User: The target is a DUF1918 domain-containing protein from Streptomycetaceae, possibly a single domain of it: MQRVMQTLEVMPDGVRRGDVIAVGGIPHRVRDVRELRGRRKRLEFEDGNVFVLGPWVAVKVARDRNAGGGPVRHWR

The starting binder is this nanobody: QVQLVESGGGSVQAGGSLRLSCAASGTTSSIKVMGWFRQAPGKEREGVAALYPEFGYTYYADSVKGRFTVSLDNAKNTVYLQMNSLKPEDTALYYCAAARRRINFGKDEDKYDYWGQGTQVTVSA

Co-folded model of the target and the binder:
């Protein structure tokens, strides 16, 4: 059975490890999220690339439906 | 090293549905994106939908959003394109394509490594 992905629009504080975000039309999975000065968020992707979100910038993420429904911690 | 074989094409009246299949064989673990493309007579080939197996992430052309769904059966190494609410404008030769790199599904058409032979879809008014 294929993983079922759900598209959400979130603010930077809503981005989670394991979320998939398209940058330049190419999807990347978030490996780590750190807060920077000025309420910016530093997203590190599984491929090592980094993307910084400014405060108050909504982004579309694809999220595993199972990841959002249970008490299980998502570390992907 | 990867072979792609499309099937499931045919003729249907407007409003109908078809499901295309793209069976992959060979070193399929190397595939980072599977794309569906189509080309109508006298028109340029265009991207229709793509699936990134690593993430289960999908993209769709605006003209097919809400009507077409791409999915993957890992056990069969087969990607499906479920086409609902078909229109005469969907008439085209449909191709499956795959790339070993994570590329932009539509803008990087020239970077797909493997292509199927195509399967014809004809939608009558």
């Amino acid at each position: 059975m294929q993983r079922v992905m759900q598209t959400l629009e979130v603010m930077p504080d809503g981005v989670r490890r394991g979320d998939v975000i398209a940058v330049g039309g190419i999807p990347h999975r978030v490996r780590d999220v750190r807060e920077l000065r000025g309420r910016r968020k530093r997203l590190e992707f599984e491929d090592g690339n980094v993307f910084v979100l400014g405060p108050w910038v909504a982004v579309k993420v694809a999220r595993d439906r199972n990841a959002g429904g249970g008490p299980v911690r998502h570390w992907r | 090293q990867v072979q792609l074989v499309e099937s499931g094409g045919g003729s249907v009246q407007a409003g109908g549905s078809l499901r295309l299949s793209c069976a992959a064989s060979g070193t399929t673990s190397s595939i980072k994106v599977m794309g569906w493309f189509r080309q109508a007579p006298g028109k340029e080939r265009e991207g229709v939908a793509a699936l990134y197996p690593e993430f289960g992430y999908t993209y769709y052309a605006d003209s097919v959003k809400g009507r077409f769904t791409v999915s993957l059966d890992n056990a069969k190494n087969t990607v499906y394109l479920q086409m609902n609410s078909l229109k005469p404008e969907d008439t085209a030769l449909y191709y499956c394509a795959a790339a070993r790199r994570r590329i932009n599904f539509g803008k990087d058409e020239d970077k797909y490594d493997y292509w199927g032979q195509g399967t014809q879809v004809t939608v009558s008014a």

How does it sit on the target?

Expert: The model finds no convincing placement for it. All structures and outcomes here are predictions, untested by experiment. Residues are numbered sequentially along each chain, not by an antibody scheme.

User: Characterise the predicted binding outcome of Y52V, F55M and Y57V together.

Expert: Predicted binding is impaired. These mutations strip aromatic rings from the binder's CDR2. Neither design has a reliable pose, so contacts cannot explain the drop, and no single mutation can be blamed.

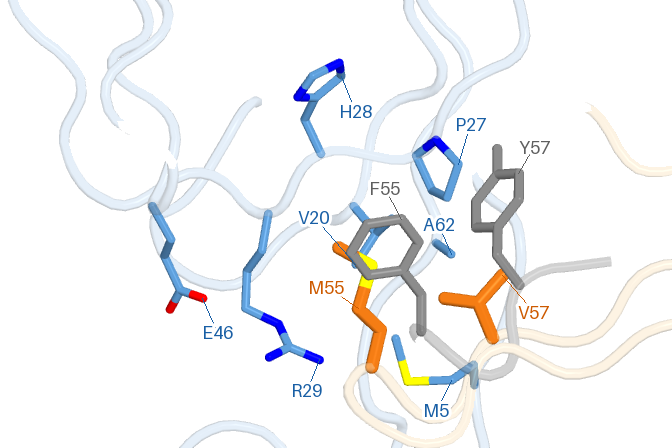
F55M and Y57V near target V20, P27, H28 and R29, with old side chains gray, new ones orange and target residues blue. Throughout, dashed lines are the polar contacts of just the one model drawn; the discussion ignores those that don't recur across predictions.

User: Describe the change in predicted affinity from R102L.

Expert: Predicted affinity rises, making this the best design so far. The nanobody now takes up a definite pose, with L102 in CDR3 grazing target I26. Leucine plausibly suits that hydrophobic neighbour better than charged arginine, though so light a contact may not explain the whole gain.

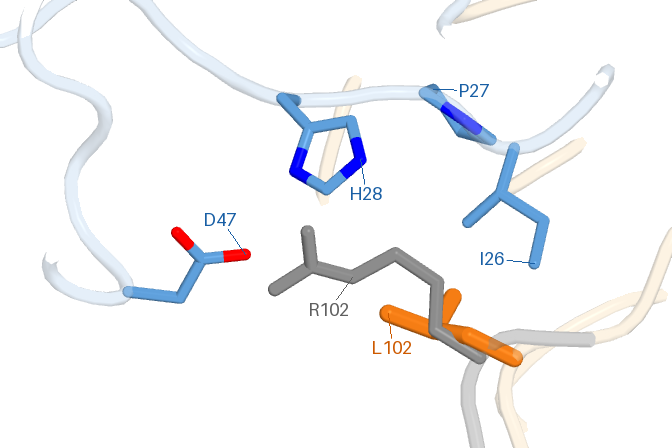
R102L with target I26, P27, H28 and D47.

User: Does predicted binding rise after F55W?

Expert: No, it falls sharply. In the best design so far, F55 in CDR2 lies against target V20, P27, H28 and R29, and its backbone hydrogen-bonds to R29. With tryptophan the pose becomes uncertain, which suggests the larger ring system does not fit there.

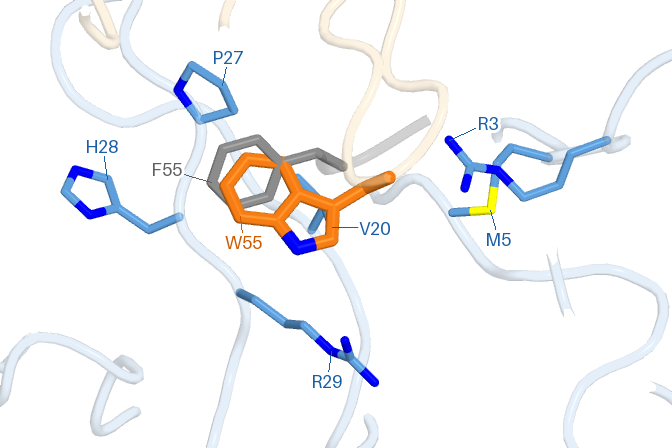
F55W with target V20, P27, H28 and R29.

User: Tell me whether E54V, Y57H and F105L together affect binding.

Expert: They seem to: predicted binding weakens greatly, and no dependable pose remains. Beforehand, binder E54 makes a backbone-mediated hydrogen bond with target R29, Y57 rests on V20, P27 and A62, and F105 brushes G25. Histidine may cover that nonpolar patch less well than tyrosine, but the trial cannot separate the mutations.

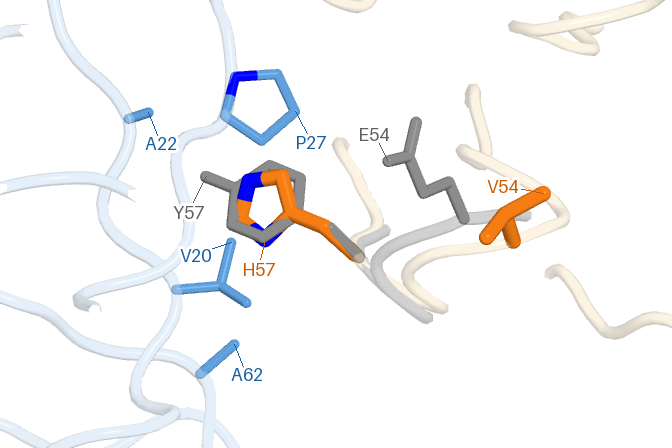
Y57H and E54V, laid onto the earlier design's pose, with target V20, A22, P27 and A62.

User: True or false: the L102W variant would outperform the best design so far.

Expert: False, it is predicted to underperform by a wide margin. Leucine only skims target I26, yet tryptophan leaves the binder without a clear placement. Hydrophobicity alone is evidently not enough here, and the ring may be too bulky.

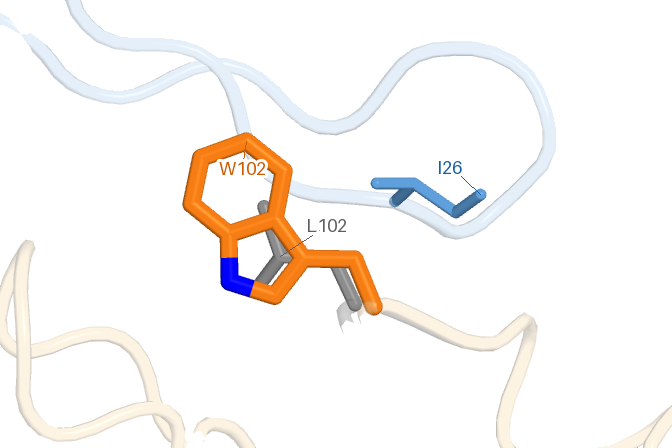
L102W, laid onto the earlier design's pose, with target I26.

User: Does Y52F make the binder stickier?

Expert: No, it is predicted to be about equally sticky, so Y52 stays. Both rings sit against target P27 from CDR2. Aromatic faces pack well on proline, and the tyrosine hydroxyl appears to add little.

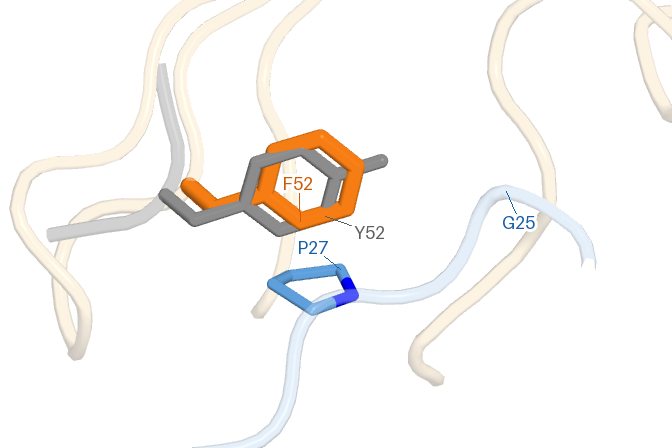
Y52F with target G25 and P27.

User: What is the predicted binding outcome of I103Q?

Expert: Impaired binding, in the model. I103 in CDR3 lightly touches target G25 and I26, whereas the glutamine variant has no settled pose. A polar amide is probably a poor partner for this nonpolar stretch.

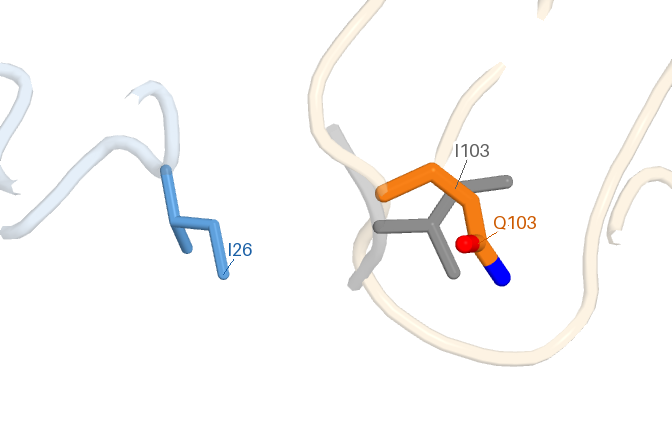
I103Q with target I26.

User: How does predicted affinity change with N104H?

Expert: Predicted affinity holds about steady, and N104 is kept. This CDR3 asparagine hydrogen-bonds to the backbone of target G24 and lies against G25. Histidine keeps the G25 contact without the bond, so that bond appears dispensable, at least with histidine in its place.

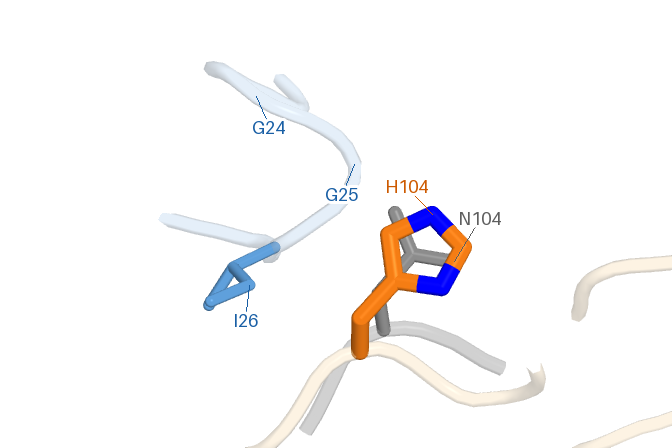
N104H with target G24, G25 and I26.

User: Determine whether binding rises after F55L, I103L and N104Q.

Expert: No, predicted binding falls, and the placement turns doubtful. The mutations remove the binder's F55 ring from the target surface around P27 and reshape the CDR3 residues beside G24, G25 and I26. Losing the ring is a plausible cause, but it is not isolated here.

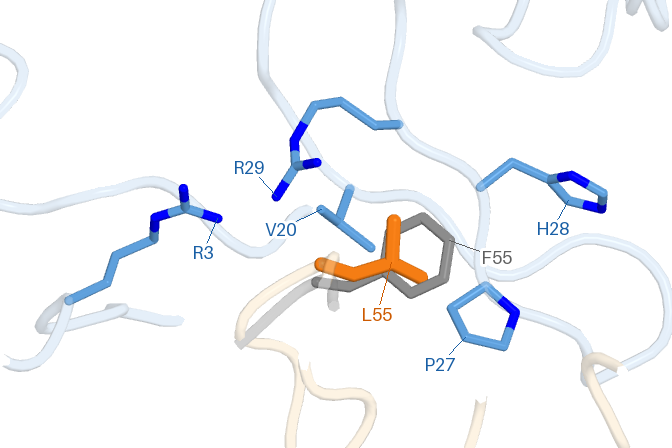
F55L with target V20, P27, H28 and R29.

User: Does P53W affect how the binder binds?

Expert: It seems to: modelled binding weakens. P53 in CDR2 has only a glancing contact with target R3, and the tryptophan variant lacks a trustworthy pose. Proline restricts the backbone, so its value may lie in shaping the loop.

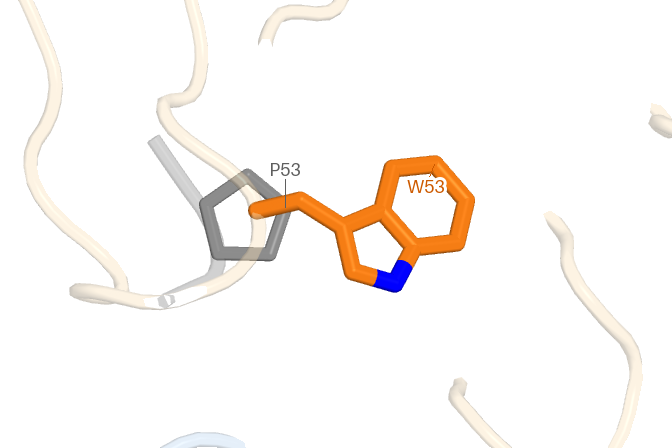
Close-up of P53W, with no target residue near enough to be drawn.

User: True or false: Y52I would beat the best design so far.

Expert: False, it is expected to do far worse. The binder's Y52 ring lies on target P27, and with isoleucine the model cannot place the nanobody reliably. Since phenylalanine is tolerated, the position seems to need a flat aromatic face.

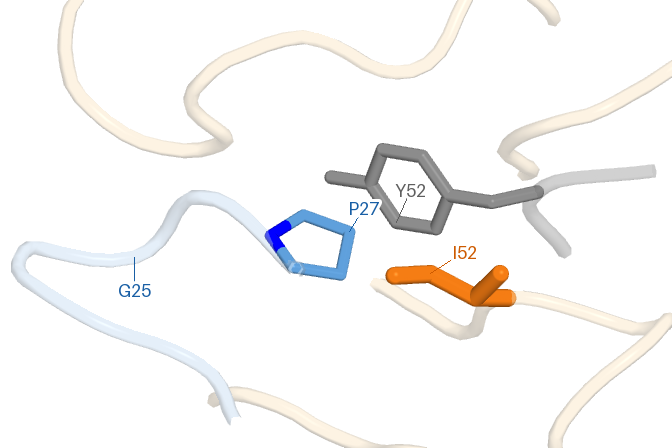
Y52I with target G25 and P27.

User: Is the binder stickier with G56R?

Expert: Yes, it is predicted to be much stickier, and this becomes the best design so far. G56 in CDR2 just reaches target R3 and M5. Arginine lies along Q2, R3, V4 and M5, hydrogen-bonds to the R3 backbone and forms a salt bridge with D64, while its own backbone bonds to that of M5.

Elsewhere, binder P53 gains a backbone hydrogen bond to target Q2, and T58 settles against V4. Anchoring the target's N-terminal segment apparently outweighs the like charges brought together: binder R56 near target R3, and binder K65 near target K60.

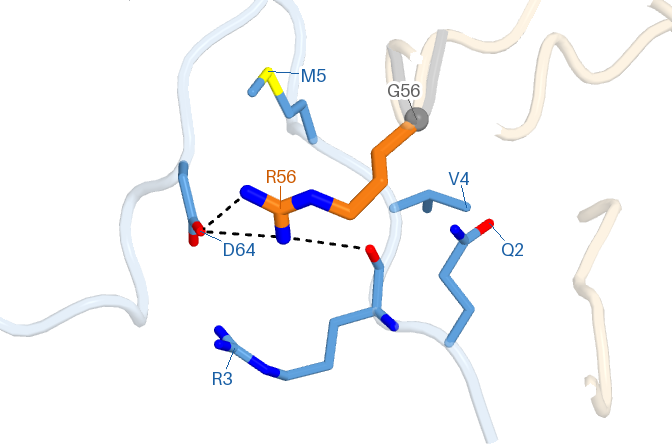
G56R with target Q2, R3, V4, M5 and D64.

User: Characterise the outcome of E54D, R56M and N104T together.

Expert: Predicted binding is severely impaired, with no credible pose. Methionine cannot reproduce the R56 salt bridge to target D64, a likely contributor. However, the binder residues that bond to target R29 and G24 are also shortened or reshaped, so the cause remains open.

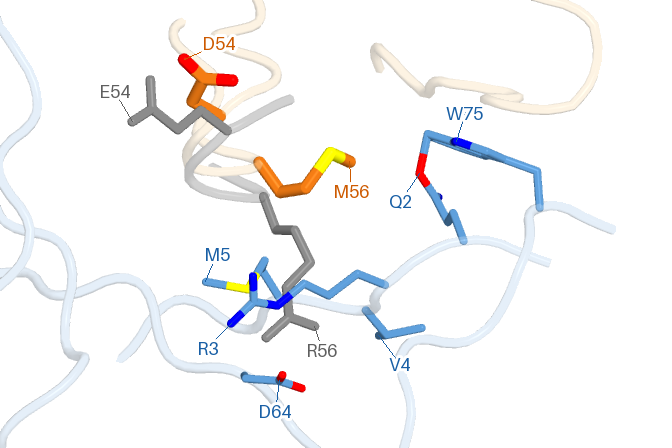
R56M and E54D with target Q2, R3, V4, M5 and D64.

User: Describe what L51M, L102Y and F105T do to predicted affinity.

Expert: Predicted affinity falls steeply, and the pose becomes unreliable. The original side chains make only light contacts: L51 in CDR2 with target Q2 and V4, L102 with I26, and F105 with G25. A bulky ring at 102 echoes L102W, but either of the other mutations could matter too.

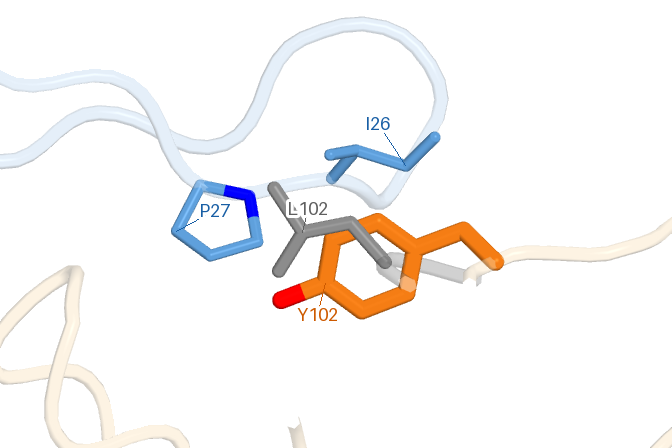
L102Y, laid onto the earlier design's pose, with target I26 and P27.

User: Does binding rise after T28I, I103V and Y112F?

Expert: Yes, predicted binding rises, and all three are carried into the best design so far. Binder V103 grazes target G25 and I26 just as isoleucine does. Positions 28 in CDR1 and 112 in CDR3 have no consistent target contact before or after. The contacts do not explain the gain, and no one mutation earns the credit.

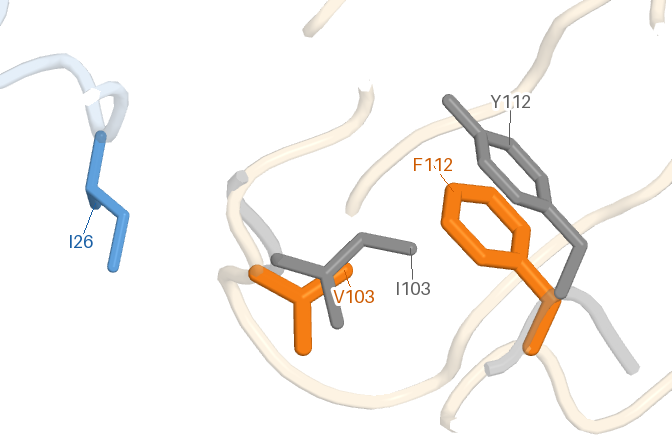
I103V and Y112F with target I26.

User: Tell me whether Y52L, L102M and N104S together affect binding.

Expert: They seem to: predicted binding weakens drastically, leaving no firm placement. The binder gives up its ring on target P27, its leucine beside I26 and its amide bonded to G24. Given Y52I, the missing ring might suffice, though this trial cannot show that.

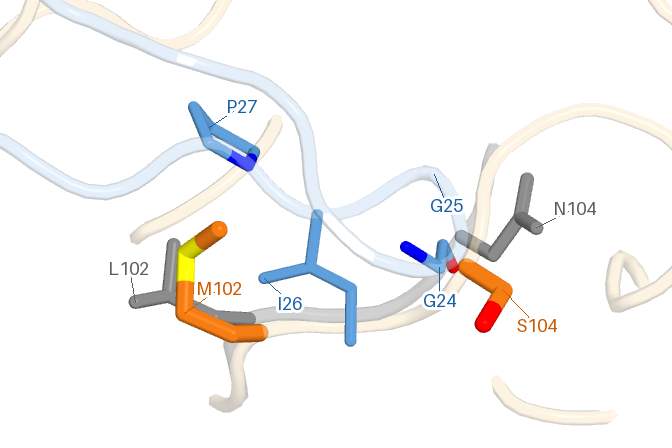
N104S and L102M, laid onto the earlier design's pose, with target G24, G25, I26 and P27.

User: True or false: F55Y would outperform the best design so far.

Expert: False, it is predicted to underperform. Tyrosine meets the same target residues as phenylalanine, namely V20, P27, H28 and R29, so the contacts give no clear reason. The added hydroxyl may be awkward to accommodate, consistent with tryptophan's apparent poor fit.

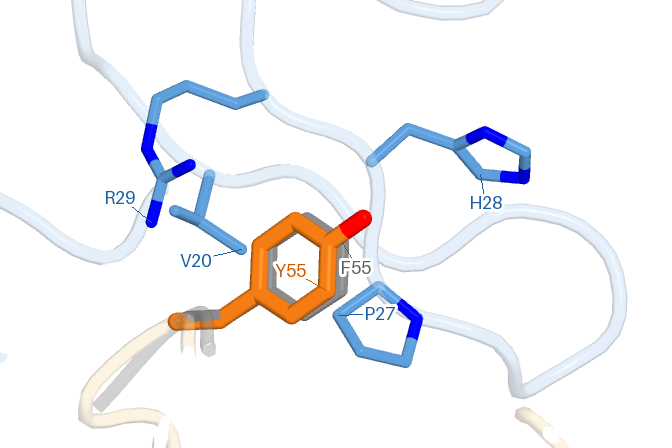
F55Y with target V20, P27, H28 and R29.

User: Does P53H make the binder stickier?

Expert: No, it is predicted to be far less sticky. Histidine keeps the backbone hydrogen bond to target Q2, but binder R56 loses its bond to the R3 backbone. As with P53W, this suggests that proline holds CDR2 in a useful shape.

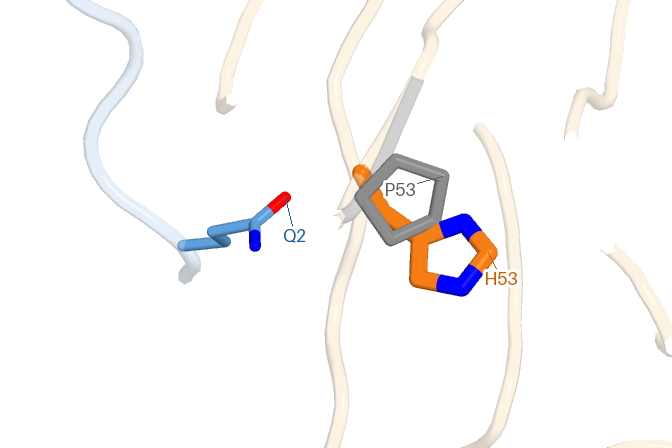
P53H with target Q2.

User: What is the predicted binding outcome of L51K?

Expert: Strongly impaired binding, in the model. L51 brushes target Q2 and V4, while lysine makes no lasting contact. The binder also loses the P53 bond to Q2, the R56 backbone bond to M5 and the T58 contact with V4. A charge here probably disturbs how CDR2 meets the target's N-terminal segment.

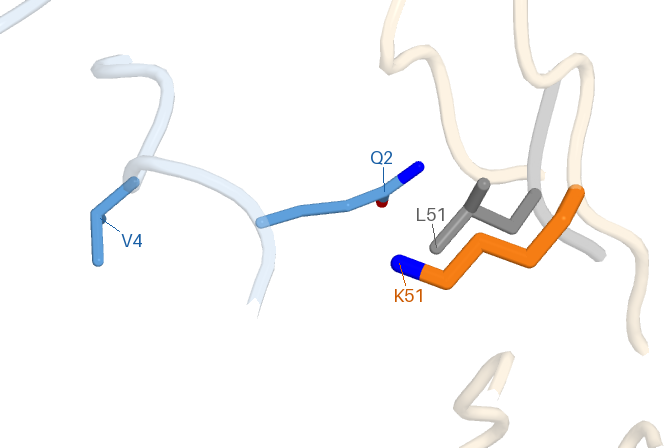
L51K with target Q2 and V4.

User: Which design is best overall?

Expert: The one carrying T28I, G56R, R102L, I103V and Y112F: QVQLVESGGGSVQAGGSLRLSCAASGTISSIKVMGWFRQAPGKEREGVAALYPEFRYTYYADSVKGRFTVSLDNAKNTVYLQMNSLKPEDTALYYCAAARRLVNFGKDEDKFDYWGQGTQVTVSA

Its predicted binding is far better than the starting design's, though the modelled interface is only moderately confident.

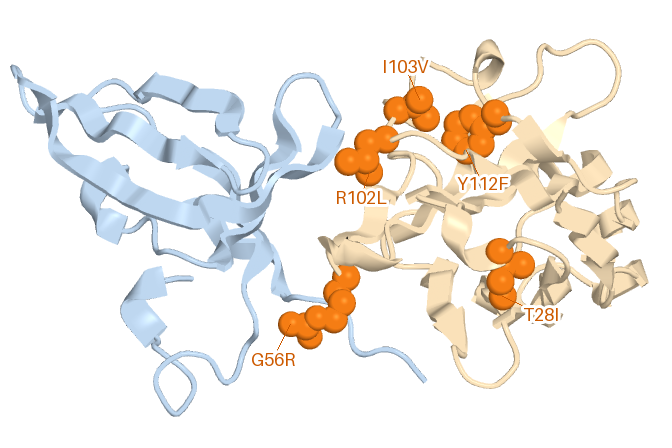
The whole final complex, with the target pale blue, the binder pale orange and side chains that differ from the start as orange spheres.

User: What does this target want from a binder?

Expert: The predictions favor an interface carried mainly by CDR2. Aromatic rings cover the target patch around P27: tyrosine or phenylalanine at 52, phenylalanine at 55, and Y57, which also reaches V20 and A62 but is never varied alone. E54 makes a backbone-mediated bond with target R29.

Arginine at 56 gives the largest predicted gain, lying along the target's N-terminal segment and pairing with D64. Proline at 53 and leucine at 51 appear to support that arrangement. Binder T58 adds contact with target V4, while framework S71, D73 and Y80 meet M1, and L72 pairs backbones with Q2.

In CDR3, the predictions favor modest nonpolar side chains near target I26, with leucine at 102 and valine or isoleucine at 103, plus asparagine or histidine at 104 against G25.

They disfavor losing the ring at 52, enlarging the ring at 55, replacing proline at 53, lysine at 51, arginine or tryptophan at 102, and glutamine at 103.